Designing a nanobody against phosphopantetheine adenylyltransferase

Phosphopantetheine adenylyltransferase is an enzyme of coenzyme A biosynthesis. The site considered here combines a hydrophobic strand with helices and loops rich in charged residues.

Target sequence: MKTVITYGTFDMFHIGHLKLLERAKELGDRLIVAVSSDELNKVKGKKVIIPYDQRAKIVESIKFVDMVIPEDNWEQKIKDVKDNNVDIFVMGDDWEGKFDFLKEHCEVVYLSRTKNVSTTQFKNSAESIIKLLEQMVKELE

Starting nanobody: QVQLQESGGGLVQAGGSLRLSCAASGNIFKDYSSGWYRQAPGKEREFVAAIKTNGKTFYADSVKGRFTISRDNAKNTVYLQMNSLKPEDTAVYYCASGNFRYWGQGTQVTVSS

Backbone model:
């Protein structure tokens, strides 16, 4: 059994998330997805819209996902790889090289992301719209 | 808070069988994936078996064909049936659920030759 693991927040789940998970699953027989806890995202200063229990439930329901575990801290990746006999660690290529320390324990793969689809881009676009509206209101005063 | 309690561990001769049970204080097993890990003295904890909410099961290669994970939603309990036990199966067995967010305290399984 070839085990693949990947990590992410998966806030406001979209097609880019789904395509990444499908491609990760294709590398092996079992896909484990570690979903960032609300506590970890708070420490990272990351604003998350969907609570952990819901994000984990959504990810667990995806056809390609075999197992969901929590990501509670930055340091757990080596332990997760060992505990679960992981063969392949996968991240998006915006992380290229950042997890190469795991190469002592398993294969490390970086996958290209689907362009123009991300939760961060959606949140940034919404903030840009809000800032534009605020400016328009100020000009009417 | 969900609490998990393992039971059914003990001493058994090689070739024997045990059934571990994991009871939950809340109705968790219907809605979340659950599984078993084990840890032998001086070794890393390792995955044993998992069951998804849809009933699909996964096993470590070392136990496949010998161990069976199952779930009884009416009793709010997850089971691990362990057959053809080997000395190498000696470990503390931990139940986990809530997509592996909640963990039990563990139950000792000792397999003598």
């Amino acid at each position: 059994m070839k085990t693949v693991i990947t990590y992410g927040t998966f806030d406001m789940f979209h097609i880019g998330h789904l395509k990444l998970l499908e491609r990760a699953k294709e590398l092996g027989d079992r896909l484990i997805v570690a979903v960032s806890s609300d506590e970890l995202n708070k420490v990272k200063g990351k604003k998350v819209i969907i609570p952990y229990d819901q994000r984990a439930k959504i990810v667990e329901s995806i056809k390609f996902v075999d197992m969901v575990i929590p990501e509670d801290n930055w340091e757990q990746k080596i332990k997760d790889v060992k505990d679960n006999n992981v063969d392949i660690f996968v991240m998006g290529d915006d992380w290229e090289g950042k997890f190469d320390f795991l190469k002592e324990h398993c294969e490390v793969v970086y996958l290209s992301r689907t362009k123009n689809v991300s939760t961060t881009q959606f949140k940034n676009s919404a903030e840009s719209i809000i800032k534009l509206l605020e400016q328009m209101v100020k000009e009417l005063e | 808070q969900v609490q998990l309690q393992e039971s059914g561990g003990g001493l058994v001769q090689a070739g024997g069988s045990l059934r571990l049970s994991c009871a939950a204080s809340g109705n968790i097993f219907k809605d979340y994936s659950s599984g078993w890990y084990r840890q032998a003295p001086g070794k890393e904890r390792e995955f044993v078996a998992a069951i998804k909410t849809n009933g699909k099961t996964f096993y470590a290669d070392s136990v496949k064909g010998r161990f069976t994970i199952s779930r009884d939603n009416a009793k709010n309990t997850v089971y691990l049936q362990m057959n053809s036990l080997k000395p190498e199966d000696t470990a503390v067995y931990y139940c986990a659920s809530g997509n592996f967010r909640y963990w039990g305290q563990g139950t000792q399984v000792t397999v003598s030759s």

Numbering is sequential along each chain, with no antibody scheme. All structures and outcomes here are predicted, not measured.

At the start, the binder's CDR3 lies against target M67, V68 and I69 and reaches Y52 and D53. CDR1 and CDR2 meet target K57, E60 and D66, while the framework covers target K82 to N84. Each step mutates the parent sequence, meaning the best design so far, and only a mutation that ranks better is carried forward.

We begin with K52T in CDR2, which ranks about level with the parent sequence. Lysine hydrogen-bonds to the backbone of target V65 and rests against D66, whereas threonine only grazes D66. New contacts elsewhere, including a backbone hydrogen bond from binder S33 to target E60, may compensate.

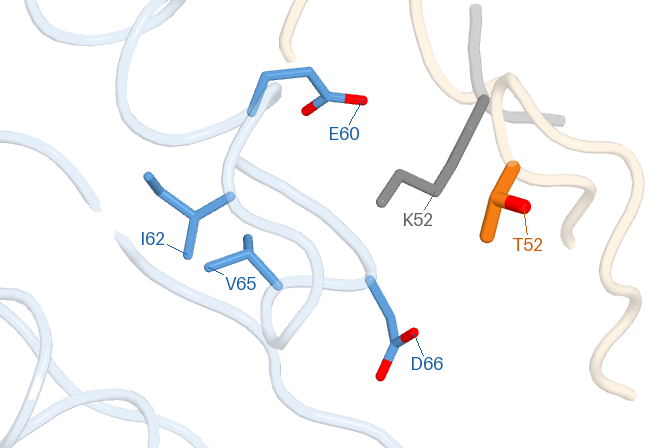
K52T, with the old side chain in gray, the new one in orange, and target E60, I62, V65 and D66 in blue. These views use one predicted model apiece and draw its polar contacts as dashes; a bond that most other predictions lack is treated as absent in the text.

N99H, in CDR3, leaves the ranking essentially unchanged. Asparagine touches target V68; histidine also reaches A56 and K57 and hydrogen-bonds to E60. The contacts do not explain why this wider reach brings no gain.

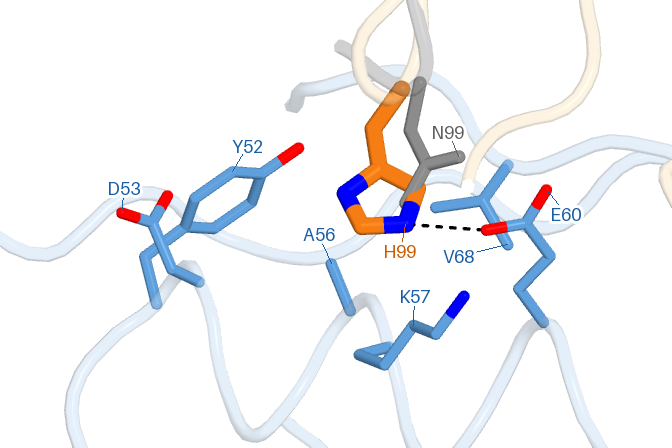
N99H beside target A56, K57, E60 and V68.

With R101Y, also in CDR3, the design ranks about the same. Arginine lies against target Y52 and forms a salt bridge with D53. Tyrosine gives up the bridge but keeps Y52 and adds target P70, so aromatic packing may make up for the lost charge pair.

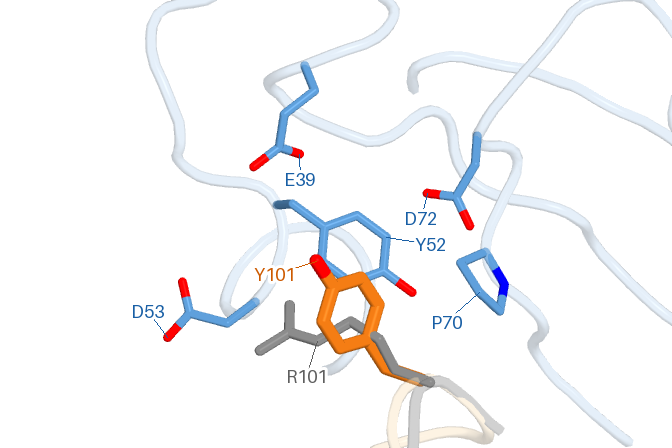
R101Y near target Y52, D53 and P70.

Next door, F100R ranks far worse. Phenylalanine covers target M67 and I69, while the arginine variant cannot be placed reliably on the target. Burying a charge against these hydrophobic side chains is probably too costly.

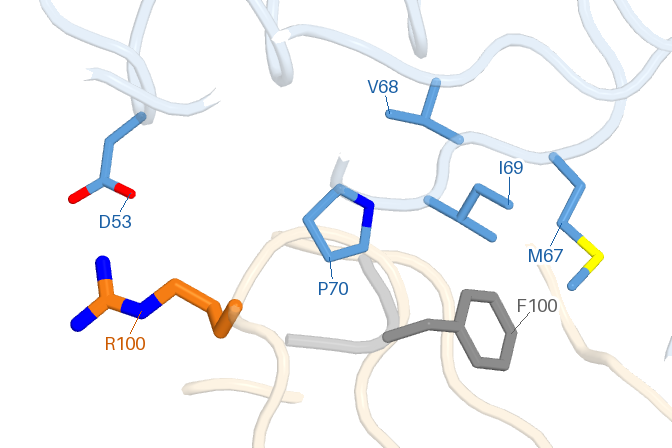
F100R laid onto the earlier design's pose, with target M67, V68 and I69.

F100L at the same position ranks worse. Leucine still meets target I69, but neither it nor binder Y37 now touches target M67. Hydrophobic character alone seems insufficient without the breadth of the ring.

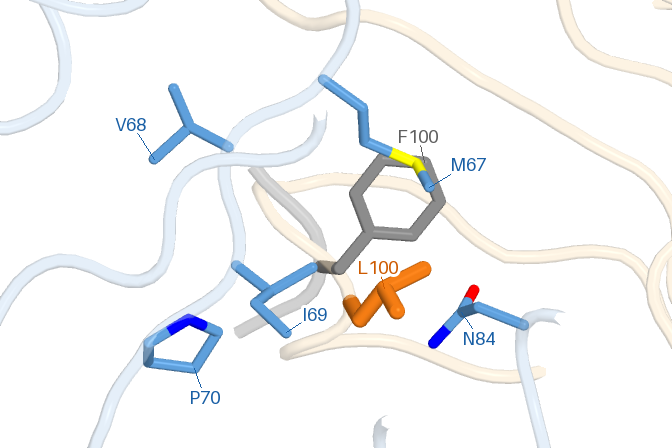
F100L with target M67, I69 and N84.

The next step, R101L, gives a worse ranking. Like tyrosine, leucine contacts target Y52 and P70 and forfeits the salt bridge to D53. Its smaller, nonaromatic surface may be poorer compensation.

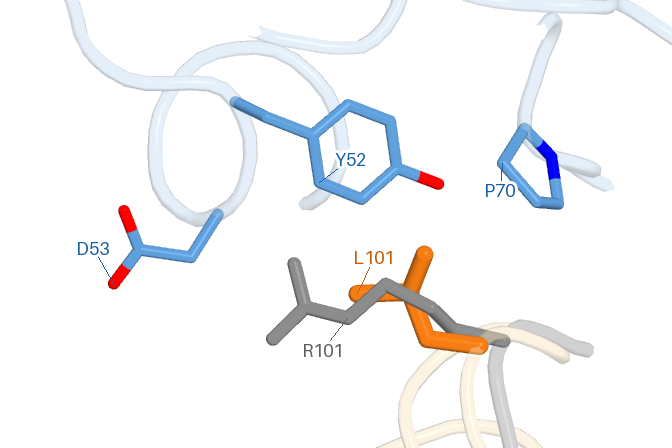
R101L alongside target Y52, D53 and P70.

In CDR2, T53K ranks worse than the parent sequence. Threonine hydrogen-bonds to target E60, which lysine hardly contacts despite its opposite charge. Binder D31 also loses its backbone hydrogen bond to target K57.

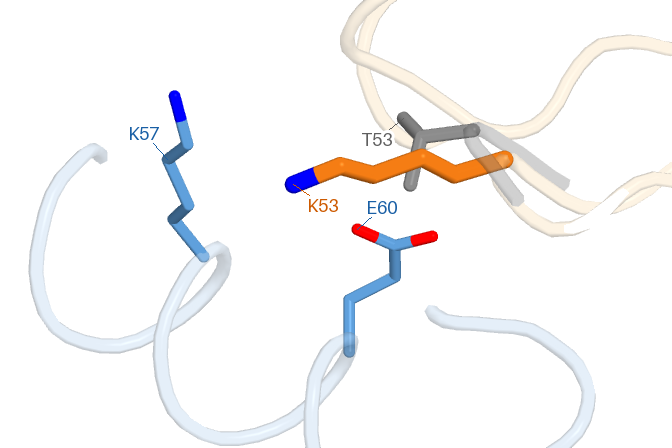
T53K near target K57 and E60.

T53R comes out worse too. In place of threonine's hydrogen bond, arginine makes a salt bridge with target E60 and a hydrogen bond to target S61. However, it brings positive charge close to target K57, whose bond with binder D31 is again lost. Long, basic side chains appear to fit poorly here.

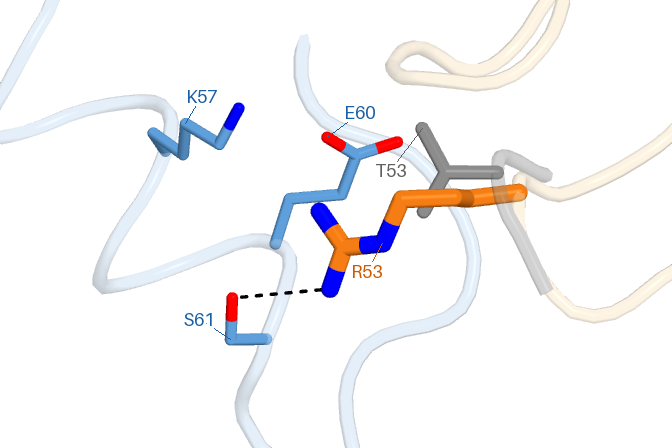
T53R with target K57, E60 and S61.

Back in CDR3, N99Q ranks better and enters the parent sequence. Glutamine, one methylene longer than asparagine, keeps target V68, adds A56 and hydrogen-bonds to E60. Meanwhile, the salt bridge to target D66 passes from binder K56 to K52. Histidine makes similar contacts without benefit, so they cannot be the whole explanation; perhaps the flexible amide fits more easily.

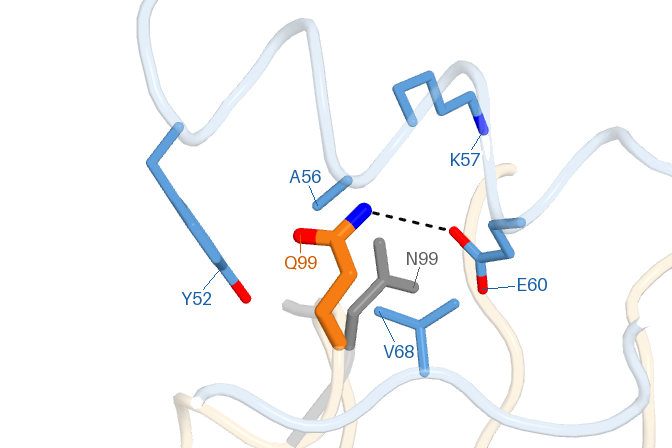
N99Q among target A56, E60 and V68.

S33L, in CDR1, ranks far worse than this new parent sequence. Serine hydrogen-bonds to target E60 through both side chain and backbone, whereas leucine yields no dependable model of the complex. A bulky, nonpolar group probably crowds this polar spot.

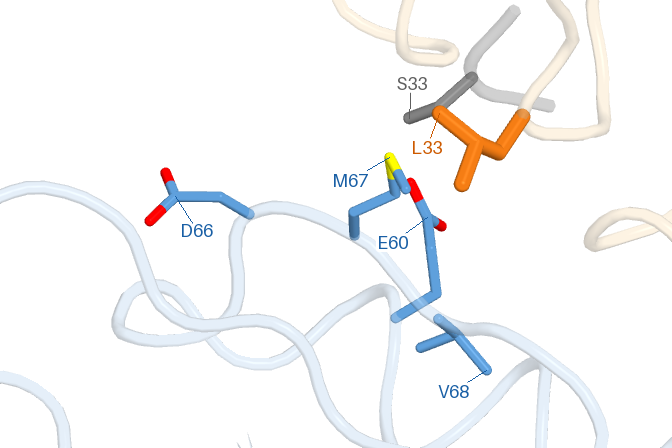
S33L with target E60, D66, M67 and V68.

With F58N in CDR2, the design ranks better, and the mutation is kept alongside N99Q. Phenylalanine lies against target M1, R30 and D66. Asparagine leaves M1 but hydrogen-bonds to R30 and the D66 backbone, suggesting that this patch prefers a polar partner. Binder K52 also exchanges its salt bridge with target D66 for hydrogen bonds to the backbone of target E60 and I62, which may contribute.

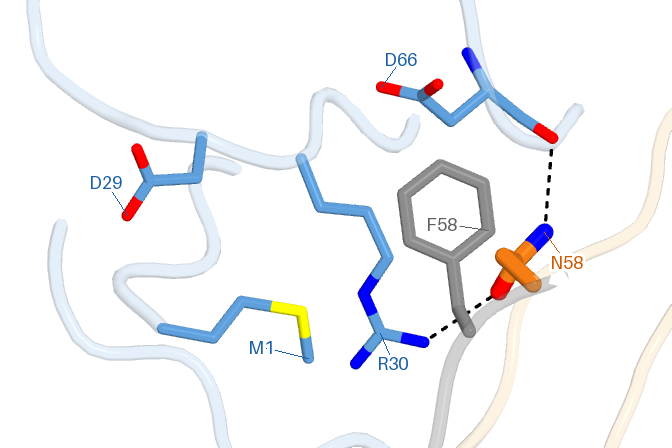
F58N beside target M1, R30 and D66.

Returning to CDR1, S33D produces a worse ranking. In the current parent sequence, serine only brushes target E60. Aspartate presses against it and gains a backbone hydrogen bond, but puts negative charges side by side. Repulsion is a likely cause, and binder K52 and T53 lose some hydrogen bonding as well.

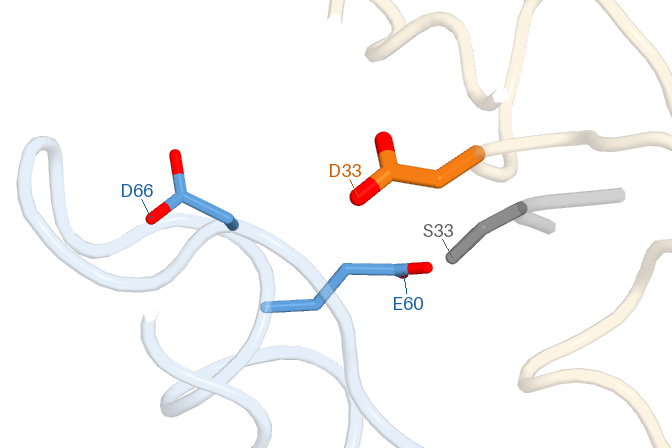
S33D near target E60 and D66.

T53S ranks better and joins N99Q and F58N in the parent sequence. Serine preserves threonine's side-chain and backbone hydrogen bonds to target E60 and also bonds to K57. Removing the methyl group may let the hydroxyl settle between these residues, consistent with the poor showing of longer side chains.

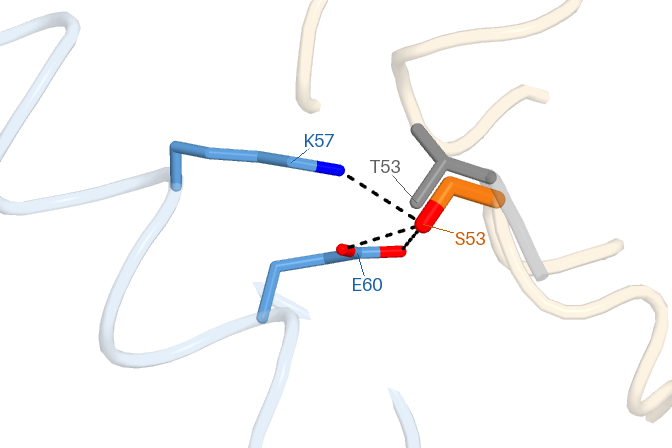
T53S alongside target K57 and E60.

At the neighboring position, K52I ranks far worse. By now lysine hydrogen-bonds to the backbone of target E60, I62 and V65, while isoleucine merely rests against E60. Binder S53, N58 and D61 also lose hydrogen bonds to target K57, R30 and M1, respectively. Threonine's earlier tolerance may reflect its smaller, polar side chain, or a parent sequence in which lysine does less.

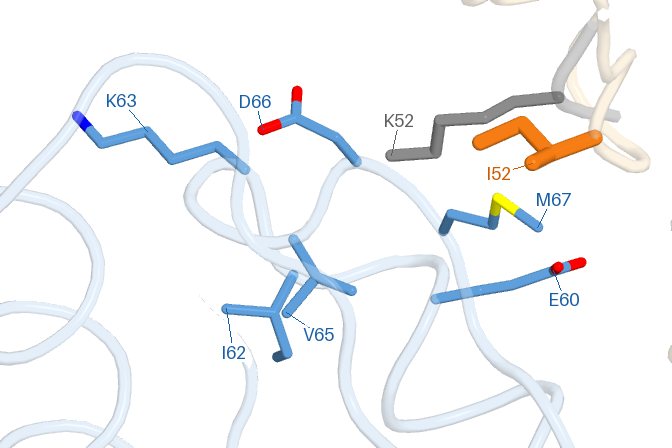
K52I with target E60, I62, V65 and D66.

R101L, repeated on the current parent sequence, ranks far worse. Leucine loses both the salt bridge to target D53 and the contact with Y52, touching only P70, and binder D31 lets go of target K57. Losing Y52 as well may explain the heavier penalty this time.

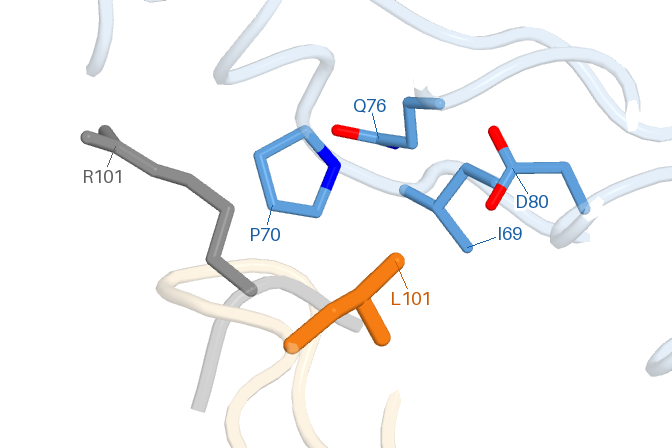
R101L, with the old binder laid onto the new pose, near target I69, P70, Q76 and D80.

The best design overall is T53S/F58N/N99Q, which ranks far better than the start and has a confidently predicted interface.

Final sequence: QVQLQESGGGLVQAGGSLRLSCAASGNIFKDYSSGWYRQAPGKEREFVAAIKSNGKTNYADSVKGRFTISRDNAKNTVYLQMNSLKPEDTAVYYCASGQFRYWGQGTQVTVSS

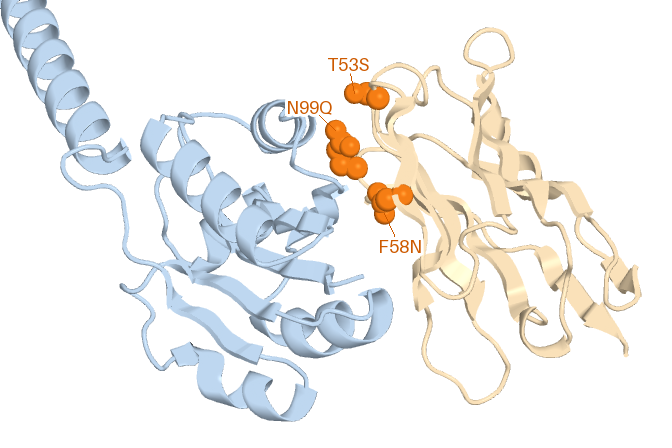
The final complex, with the target in pale blue, the binder in pale orange and the T53S/F58N/N99Q side chains as orange spheres.

The predictions favor a binder that pairs hydrophobic packing with closely fitted polar contacts. In CDR3, that means phenylalanine at 100 over target M67 and I69, glutamine at 99 against target E60 and V68, and arginine at 101 for target Y52 and D53, although tyrosine is tolerated there in the starting design. Around target E60, they favor small hydroxyl side chains at binder positions 33 and 53, with lysine at 52 to engage the target backbone. Asparagine at binder position 58 suits target R30 and D66. Framework residues Y37, E44, R45 and F47 contact target K82 to N84, but their preferences are untested.

In the binder, the predictions argue against bulk or negative charge at 33, long basic side chains at 53, arginine at 100, and aliphatic replacements at 52, 100 or 101.